Antibody Fv design against a bacterial OB-fold protein

The target is an OB-fold domain-containing protein from Pseudomonadota, possibly one domain of a longer chain. Its site combines strands and loops, with methionines and aromatic side chains lying among charged ones. All structures and binding outcomes here come from computation, and none has been measured.

Target sequence: MKTAAQSLIVLALTAFTLPSTAMSAELVTVADLHAKRSELGGKQVTVTGQVVKVNNDIMKRNFIHMQDGTGSGKTGKVIFTSQETAKVGDEISATGTVKLDVDFGMGYFYPVLVEKAAFKPAK

Starting Fv, heavy and light chains: VH: EVQLVESGGGLVQPGGSLKLSCAASGFTISDFLIHWVRQASGKGLEWVGRIRSKALNYATAYAASMRGRLTISRDDSKNTAFLQMNSLKSDDTAMYYCVIHNPDFPTQWGQGTLVTVSS VL: DIVMTQSPLSLSVTPGEPASISCRSSQSRVSSDRRSLFEWYLQKPGQSPQPLIYLIKVRASGVPDRFSGSGSGTDFTLKIIRVEAEDAGTYYCMQMFQLPPTFGQGTRLEIK

Predicted complex (target, then binder):
């Protein structure tokens, strides 16, 4: 009787912890990121595309601009911030956390920014 | 073509009022911070004030020398910003520029509108 | 208010030679995110100012790569590797890291 009661307690704790560990970044296009930004705020996303602009060491991080051929004008590009960098022309998969309405002041306002990104080669 | 066009300048007596307009074409201003900057003849540039976008609650700020005499406003549906100036002084004689700022869009300056305050 | 002091106030440069303009702020007490909010403008005779450099070192669209910006703390520099005739005009620095934004007094560049 003592052994069965202890086993049930341990099993209940183990079962409760397993379901909470399996969250993955949502794969999105640049156009979808802009169109669904309110739903994506606070979530991890992955975008695959081409680097078109790199500004390193700005506000203690790097600003990496990407496009993937979707969207147009303002909705055709997305900005990632990271301690990592890339080169213009790179084809990468970028994963980071969506942040909404980021204001650095004096007109440096980003309605959507993907922060703390990690980059991998796309191929 | 991207343009900013200021209007509403002219000759006004001391103590008078003017309302300047800044009309944008070729893009929409709704996401942009809008500054007003002035330049007296043969002098440097002086920031006058700014208004933020709707996302930042249209918040305004003004230079101390102009505080209490100015109201900056915008009508995004008309793609236009405004500078209401009251109690004008001879020192306010200058070219007035509107300037838009957005990190994803090149900074744009209008051609300016001249305000002359003289009796 | 932060005072921006430009040096020199005037310079005359032979075409093809370098030019350097400095801008110093009267104080450096700025949050780490805001201290990059610094720009350079060129005002050609009879024209409104046009952007050259933003975020201390990023060239505005269409600005030739002979222009570069640098700086940290209170000291900022605009360099032109080889001056060309169309570079003539007055250069202004501007800080936007604290209200009110303020401009330097201007540096007039003439081409010999």
């Amino acid at each position: 009787m003592k052994t069965a009661a202890q086993s049930l307690i341990v099993l209940a704790l183990t079962a409760f912890t397993l379901p909470s560990t399996a969250m993955s970044a949502e794969l999105v296009t640049v156009a979808d990121l802009h169109a669904k930004r309110s739903e994506l705020g606070g979530k991890q996303v992955t975008v695959t595309g081409q680097v078109v602009k790199v500004n390193n060491d700005i506000m203690k991080r790097n600003f990496i601009h990407m496009q993937d051929g979707t969207g147009s004008g303002k909705t055709g590009k997305v900005i990632f911030t990271s301690q990592e960098t890339a080169k213009v022309g790179d084809e990468i998969s970028a994963t980071g956390t969506v942040k909404l309405d980021v204001d650095f002041g004096m007109g440096y306002f980003y309605p959507v920014l993907v922060e703390k990104a990690a980059f991998k080669p796309a191929k | 073509e991207v343009q900013l066009v200021e209007s509403g300048g002219g000759l006004v007596q001391p103590g008078g009022s003017l309302k300047l307009s800044c009309a944008a074409s070729g893009f929409t201003i709704s996401d942009f911070l809008i500054h007003w900057v002035r330049q007296a003849s043969g002098k440097g540039l002086e920031w006058v004030g700014r208004i933020r976008s709707k996302a930042l609650n249209y918040a305004t700020a003004y230079a101390a020398s102009m505080r209490g005499r100015l109201t900056i406003s915008r009508d995004d549906s008309k793609n236009t910003a405004f500078l209401q100036m009251n109690s004008l002084k001879s020192d306010d004689t200058a070219m007035y520029y509107c300037v838009i700022h957005n990190p994803d869009f090149p900074t744009q300056w209008g051609q300016g509108t001249l305000v002359t305050v003289s009796s | 208010d932060i005072v921006m002091t430009q040096s020199p106030l005037s310079l005359s440069v032979t075409p093809g030679e370098p030019a350097s303009i400095s801008c110093r702020s009267s104080q450096s007490r700025v949050s780490s995110d805001r201290r990059s909010l610094f720009e350079w403008y060129l005002q050609k005779p009879g024209q409104s100012p046009q952007p050259l450099i933003y975020l201390i070192k990023v060239r505005a669209s269409g600005v030739p790569d002979r222009f570069s910006g640098s700086g940290s703390g209170t000291d900022f520099t605009l360099k032109i590797i080889r001056v060309e005739a169309e570079d003539a005009g007055t250069y202004y620095c501007m800080q936007m890291f604290q209200l009110p934004p303020t401009f330097g007094q201007g540096t007039r560049l003439e081409i010999k």

Numbering runs sequentially along each chain and follows no antibody scheme. Binder residues are labelled heavy or light, and all others belong to the target. In the starting model, both chains gather around target Met106 and Tyr108, with salt bridges to Arg61, Lys74 and Asp103. Each variant is built on and compared with the incumbent, the best design so far.

1. Light Asp33Glu leaves predicted affinity about where it was. This CDR-L1 aspartate forms a salt bridge with target Arg61 and touches Phe104. The longer glutamate keeps the bridge and trades Phe104 for Met59, which suggests that either acid can serve here. The starting design remains the incumbent.

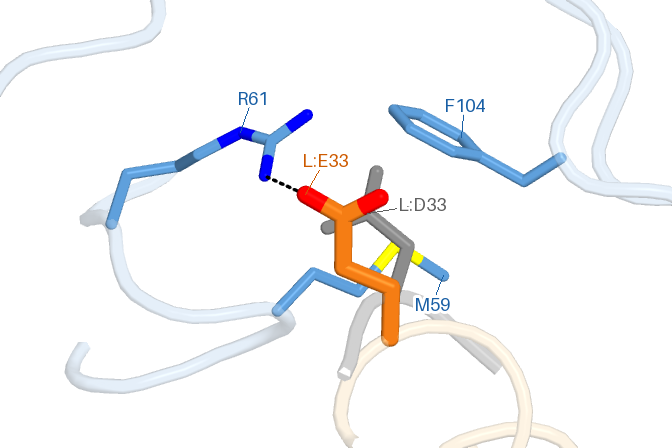
Light Asp33Glu near target Met59, Arg61 and Phe104, with the old side chain gray, the new one orange and target residues blue. Dashes in these pictures mark polar contacts in a single prediction; the description keeps to bonds found in a majority of the models.

2. Light Gln98Glu is computed to be neutral. Neither the amide nor the acid at this CDR-L3 position makes steady contact with the target, so the added charge has no evident partner. Light Met96 picks up target Tyr108 without a noticeable benefit, and the edit is dropped.

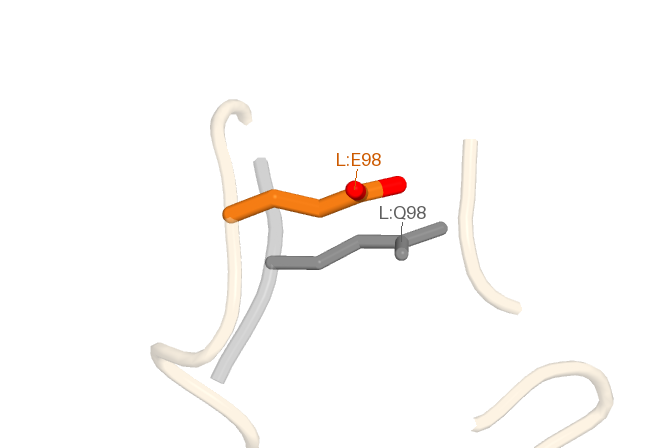
Light Gln98Glu, with no target residue close enough to draw.

3. With heavy Arg50Thr, expected binding is essentially unchanged. The edit removes a long, positive side chain from CDR-H2, but neither residue engages the target steadily. A new contact between heavy Pro103 and target Phe109 is not enough to displace the incumbent.

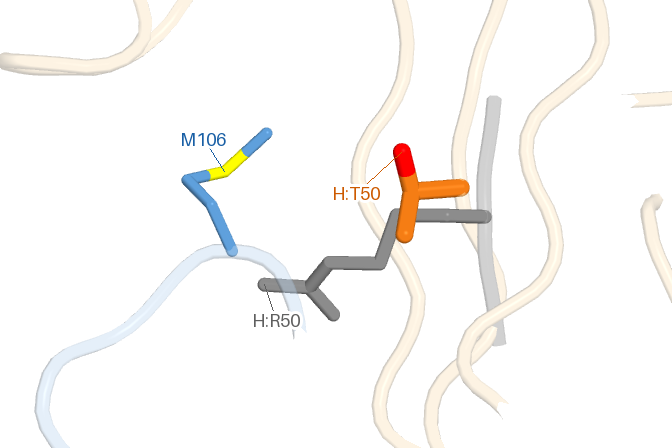
Heavy Arg50Thr, shown with target Met106.

4. Heavy Asp104Glu with light Ser32Thr/Leu37Ile makes no real difference to predicted affinity. Heavy 104 in CDR-H3 and light 32 in CDR-L1 only graze the target before and after. Light Ile37 keeps the leucine's contact with target Tyr108 and adds Met59 and Met106. All are conservative swaps, and none is kept.

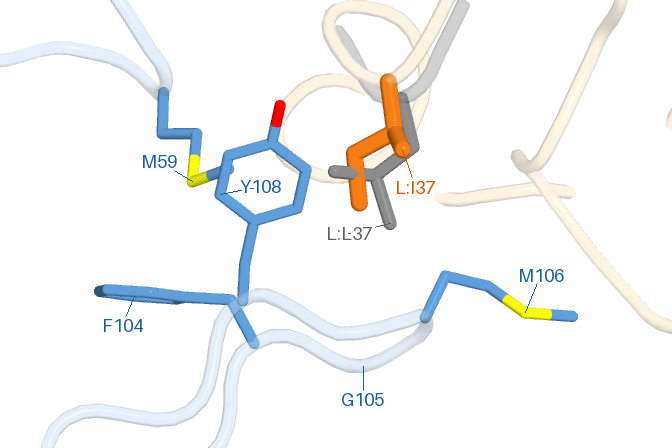
Light Leu37Ile among target Met59, Met106 and Tyr108.

5. Heavy Phe32Ser/Ser53Ile/His101Asn is computed to be favorable and becomes the incumbent. In CDR-H2, heavy Ile53 lays a hydrophobic side chain against target Phe109, where serine had no steady contact. In CDR-H3, heavy Asn101 exchanges the histidine's packing on Tyr108 for a hydrogen bond to the Met106 backbone. Heavy 32, in CDR-H1, has no steady partner in either form. Elsewhere, heavy Asp104 gains a salt bridge with Lys74, and light Glu39 loses its hydrogen bond to Tyr108. The new packing and backbone bond are plausible contributors, but the edits cannot be credited separately.

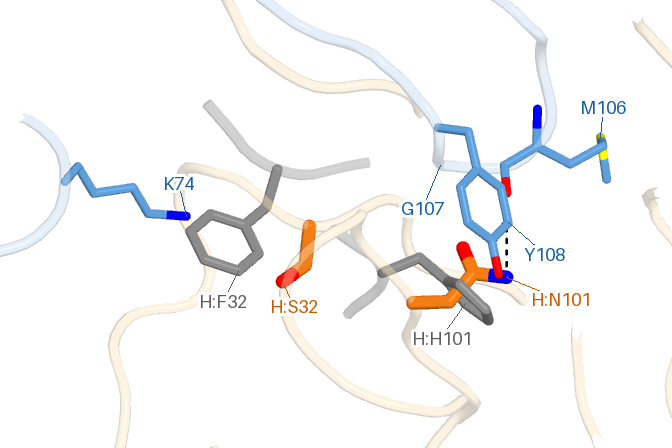
Heavy His101Asn and Phe32Ser with target Lys74, Met106, Gly107 and Tyr108.

6. Light Asp33Glu, tried on the new incumbent, again leaves predicted affinity level. The salt bridge to target Arg61 survives, and packing moves from Phe104 to Met59 as before. Heavy Asn101 loses its bond to the Met106 backbone with no clear net cost. The aspartate stays.

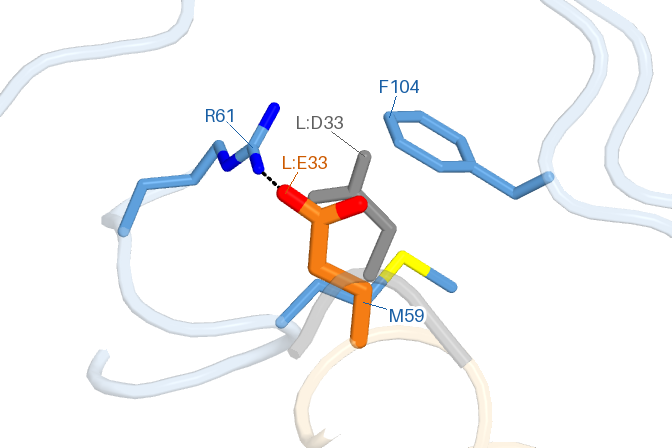
Light Asp33Glu beside target Met59, Arg61 and Phe104.

7. Light Leu37Ile alone is expected to bind about as well as the incumbent. The leucine now rests against target Met59, Met106 and Tyr108, and isoleucine keeps all but Met106. This hydrophobic patch seems to accept either branching pattern at the same size. Leucine is retained.

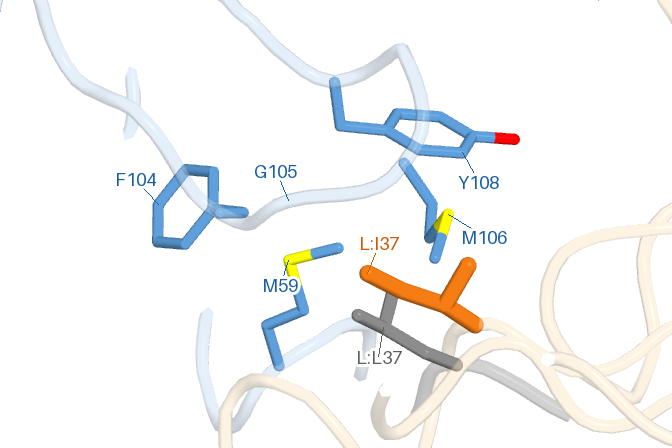
Light Leu37Ile with target Met59, Met106 and Tyr108.

8. For light Val58Ile, predicted affinity rises. In the incumbent, this CDR-L2 valine only brushes target Asn55 and Ile58, while isoleucine packs against both. The extra carbon probably closes a small gap against the target's strand. As a lone edit it can take the credit, and the variant becomes the incumbent.

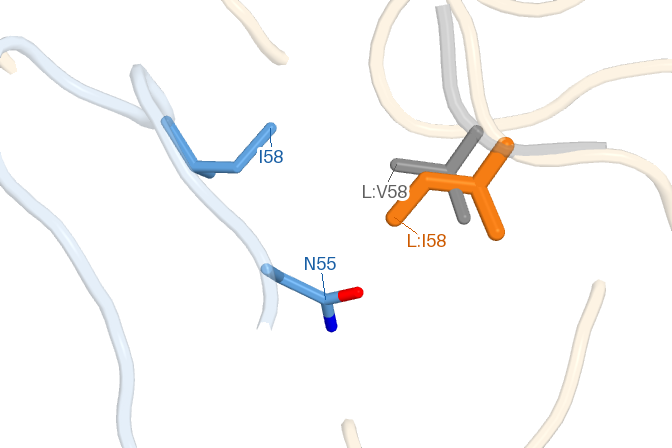
Light Val58Ile next to target Asn55 and Ile58.

9. Heavy Pro103Asp with light Asp33Asn/Ser36Arg is expected to be a much weaker binder. The variant cannot be placed on the target with confidence, so only the old contacts offer clues. Heavy Pro103 lay against target Tyr108 and Tyr110, light Asp33 paired with Arg61, and light Ser36 hydrogen-bonded to the Met59 backbone. The edits put a charge on an aromatic surface, neutralize a salt-bridge partner and replace a small residue with a bulky cation. Any of these could hurt, and none is kept.

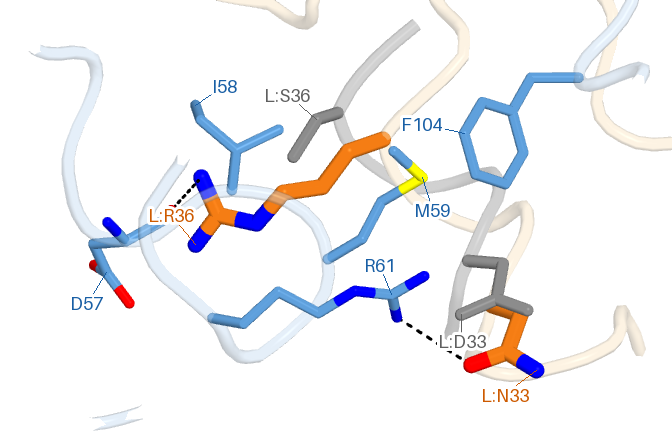
Light Ser36Arg and Asp33Asn near target Met59, Arg61 and Phe104.

10. Predicted affinity falls sharply with heavy Ile53Tyr and light Leu37Phe. Locally, both look productive: heavy Tyr53 keeps target Phe109 and adds a hydrogen bond to Asp103, while light Phe37 adds Phe104 and Gly105 to the leucine's contacts. However, heavy Arg52 loses its salt bridge with Asp103, heavy Leu56 leaves Phe109, and heavy Asp31 shifts its packing from Lys74 to Phe109. The larger rings may be pushing the interface out of its earlier fit. The incumbent stands.

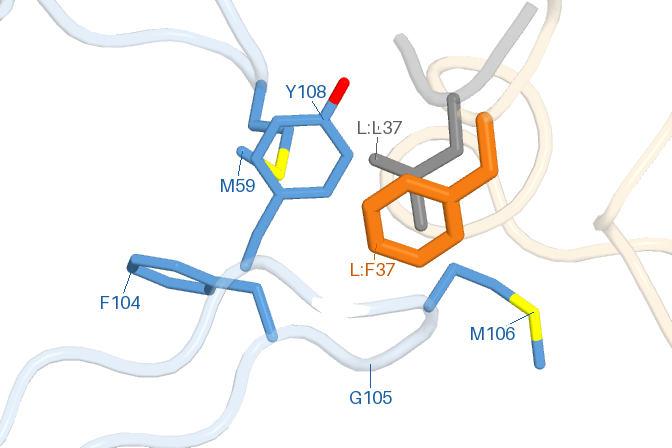
Light Leu37Phe among target Met59, Phe104, Gly105, Met106 and Tyr108.

11. Light Leu37Pro/Leu55Lys is computed to be strongly unfavorable, and no reliable bound arrangement emerges. Both leucines touched target Tyr108, with light Leu37 also covering the methionines and light Leu55, in CDR-L2, covering Ile58. Proline may distort CDR-L1, and lysine brings charge to a hydrophobic surface, though neither explanation is isolated. Both leucines stay.

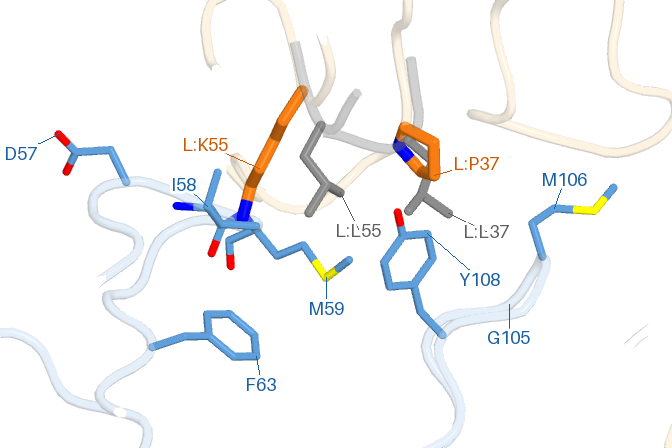
Light Leu37Pro/Leu55Lys laid onto the earlier design's pose, with target Ile58, Met59, Met106 and Tyr108.

12. Light Glu39Leu lowers predicted affinity and is discarded. The glutamate is only in slight contact with target Tyr108 in the incumbent, and leucine makes no steady contact at all. The contacts alone explain little, but this glutamate hydrogen-bonds to Tyr108 in several other models, so a polar partner near the tyrosine's hydroxyl may matter.

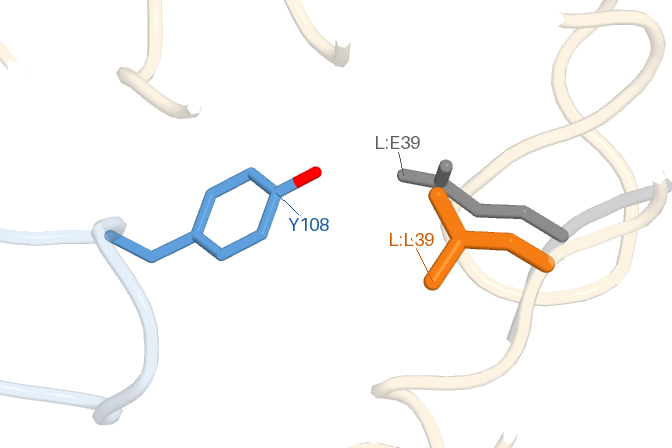
Light Glu39Leu beside target Tyr108.

13. Heavy Pro103Val with light Tyr54Asn/Ile58Thr is expected to be a weaker binder. Heavy Val103 keeps target Tyr108 and Tyr110 and adds Phe109. Light Asn54, in the framework, hydrogen-bonds to Tyr108, which the tyrosine only skimmed. Light Thr58, however, gives up the isoleucine's packing on target Asn55 and Ile58. That loss fits variant 8, although removing a proline or an aromatic ring could also carry a cost. The incumbent is unchanged.

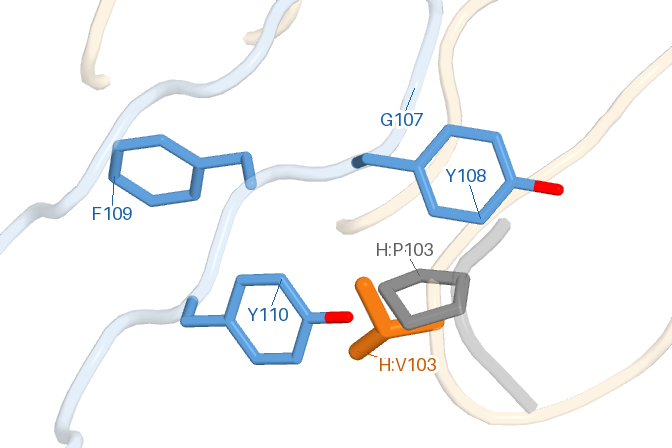
Heavy Pro103Val against target Tyr108, Phe109 and Tyr110.

14. Light Ser36Glu is computed to be unfavorable. Glutamate preserves the serine's packing and backbone hydrogen bond at target Met59 and also reaches Ile58, but light Lys57 loses its bond to the Asn56 backbone. A longer acid may crowd this spot or sit poorly near target Asp57. Serine is retained.

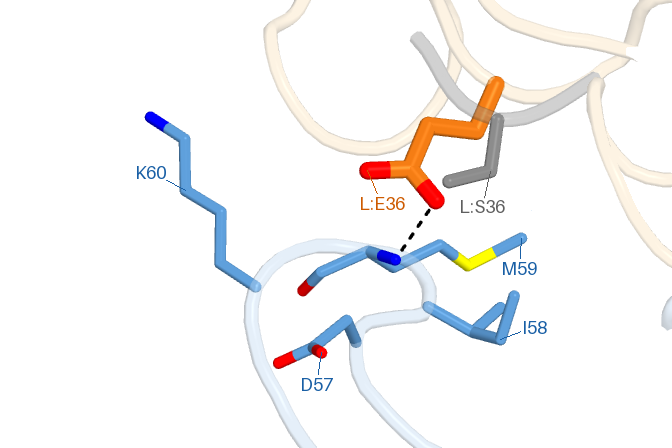
Light Ser36Glu near target Asp57, Ile58, Met59 and Lys60.

15. Heavy Ile53Pro with light Asp33Tyr brings a large fall in predicted affinity. Heavy Pro53 still touches target Phe109, but light Tyr33 packs on Met59 and cannot replace the salt bridge to Arg61. Heavy Asn101 also loses its backbone bond, and heavy Pro103 leaves Tyr108. Since glutamate was tolerated at light 33, the missing charge is a reasonable suspect, as is proline's constraint on CDR-H2. Neither edit is kept.

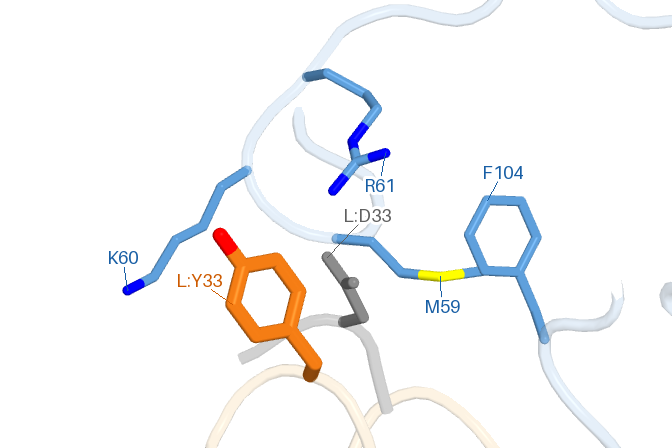
Light Asp33Tyr with target Met59, Arg61 and Phe104.

16. Light Leu37Ala/Ile58Val/Leu99Ile is expected to bind far more weakly and is set aside. Light Ala37 no longer reaches target Met59, Met106 or Tyr108. Light Val58 reverses the edit of variant 8 and loses target Ile58, while light Ile99 in CDR-L3 loses a faint contact with Met106. New hydrogen bonds from light Glu39 to Tyr108 and light Tyr54 to Lys53 apparently cannot make up for the missing hydrophobic packing.

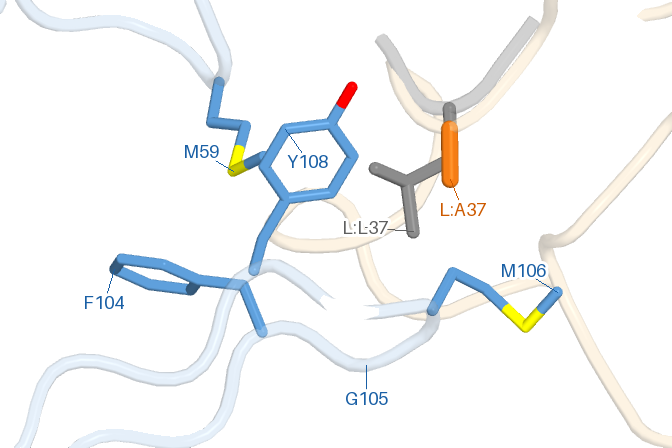
Light Leu37Ala facing target Met59, Met106 and Tyr108.

17. Predicted affinity rises with heavy Thr107Gly and light Gln98Glu, giving a new incumbent. Neither position contacts the target steadily, before or after. Elsewhere, heavy Asn101 packs on target Tyr108, light Glu39 hydrogen-bonds to it, and heavy Leu56 meets Asp103, while heavy Arg52 loses its salt bridge and heavy Asp31 its packing on Lys74. Light Gln98Glu was neutral in the starting design, so glycine may be letting CDR-H3 settle differently, but it was never tried alone and the contacts do not establish a cause.

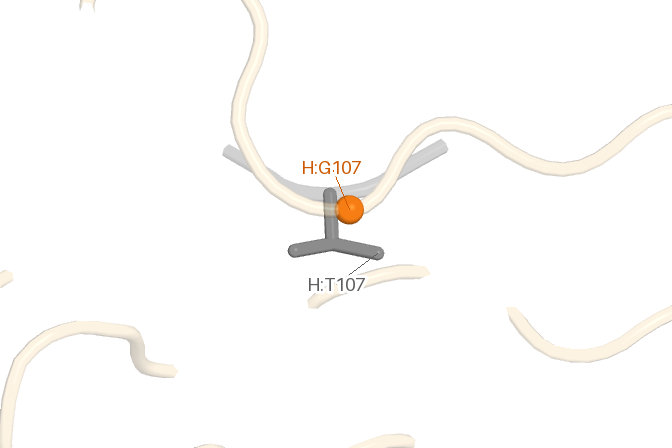
Heavy Thr107Gly, with no target residue near enough to draw.

The best design is variant 17, carrying heavy Phe32Ser/Ser53Ile/His101Asn/Thr107Gly and light Val58Ile/Gln98Glu. It is expected to be a much stronger binder than the start, and its interface is modelled with confidence.

Final sequence: VH: EVQLVESGGGLVQPGGSLKLSCAASGFTISDSLIHWVRQASGKGLEWVGRIRIKALNYATAYAASMRGRLTISRDDSKNTAFLQMNSLKSDDTAMYYCVINNPDFPGQWGQGTLVTVSS VL: DIVMTQSPLSLSVTPGEPASISCRSSQSRVSSDRRSLFEWYLQKPGQSPQPLIYLIKIRASGVPDRFSGSGSGTDFTLKIIRVEAEDAGTYYCMQMFELPPTFGQGTRLEIK

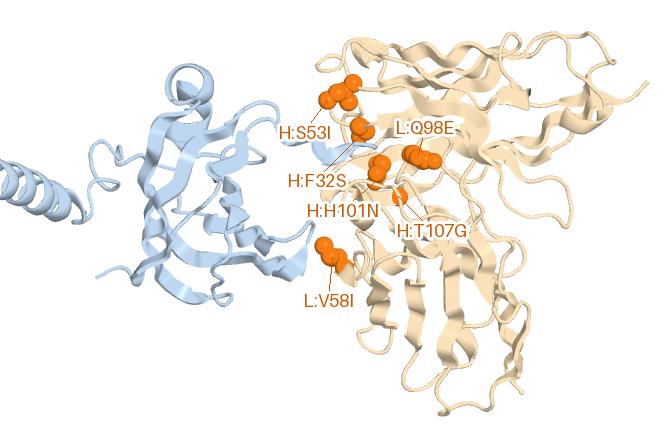
The final complex, with the target pale blue, the binder pale orange and side chains that differ from the start as orange spheres.

The predictions favor a binder that surrounds target Met106 and Tyr108 with medium-sized hydrophobic side chains and extends that cover to Ile58, Met59 and Phe109. Light 37 suits leucine or isoleucine, light Leu55 bridges target Ile58 and Tyr108, and light 58 does better with isoleucine than valine. Heavy Leu33 and light Met96 meet Met106, heavy Ile53, Ala55 and Leu56 cover Phe109, and heavy Pro103 lies against Tyr108 and Tyr110.

Among the polar contacts, the models favor an acid at light 33 for target Arg61, glutamate at light 39 for Tyr108, and a small serine at light 36 by the Met59 backbone. The best design also has heavy Asn101 bonded to the Met106 backbone, and salt bridges from heavy Asp31 to Lys74 and light Lys57 to Asp57.

The predictions argue against leucine at light 39 and glutamate at light 36. With less certainty, because the edits came in groups, they also argue against shrinking or enlarging light 37, removing the charge at light 33, putting tyrosine or proline at heavy 53, and introducing charge at light 55 or heavy 103. Added contacts appear to be worth little when they disturb the fit around them.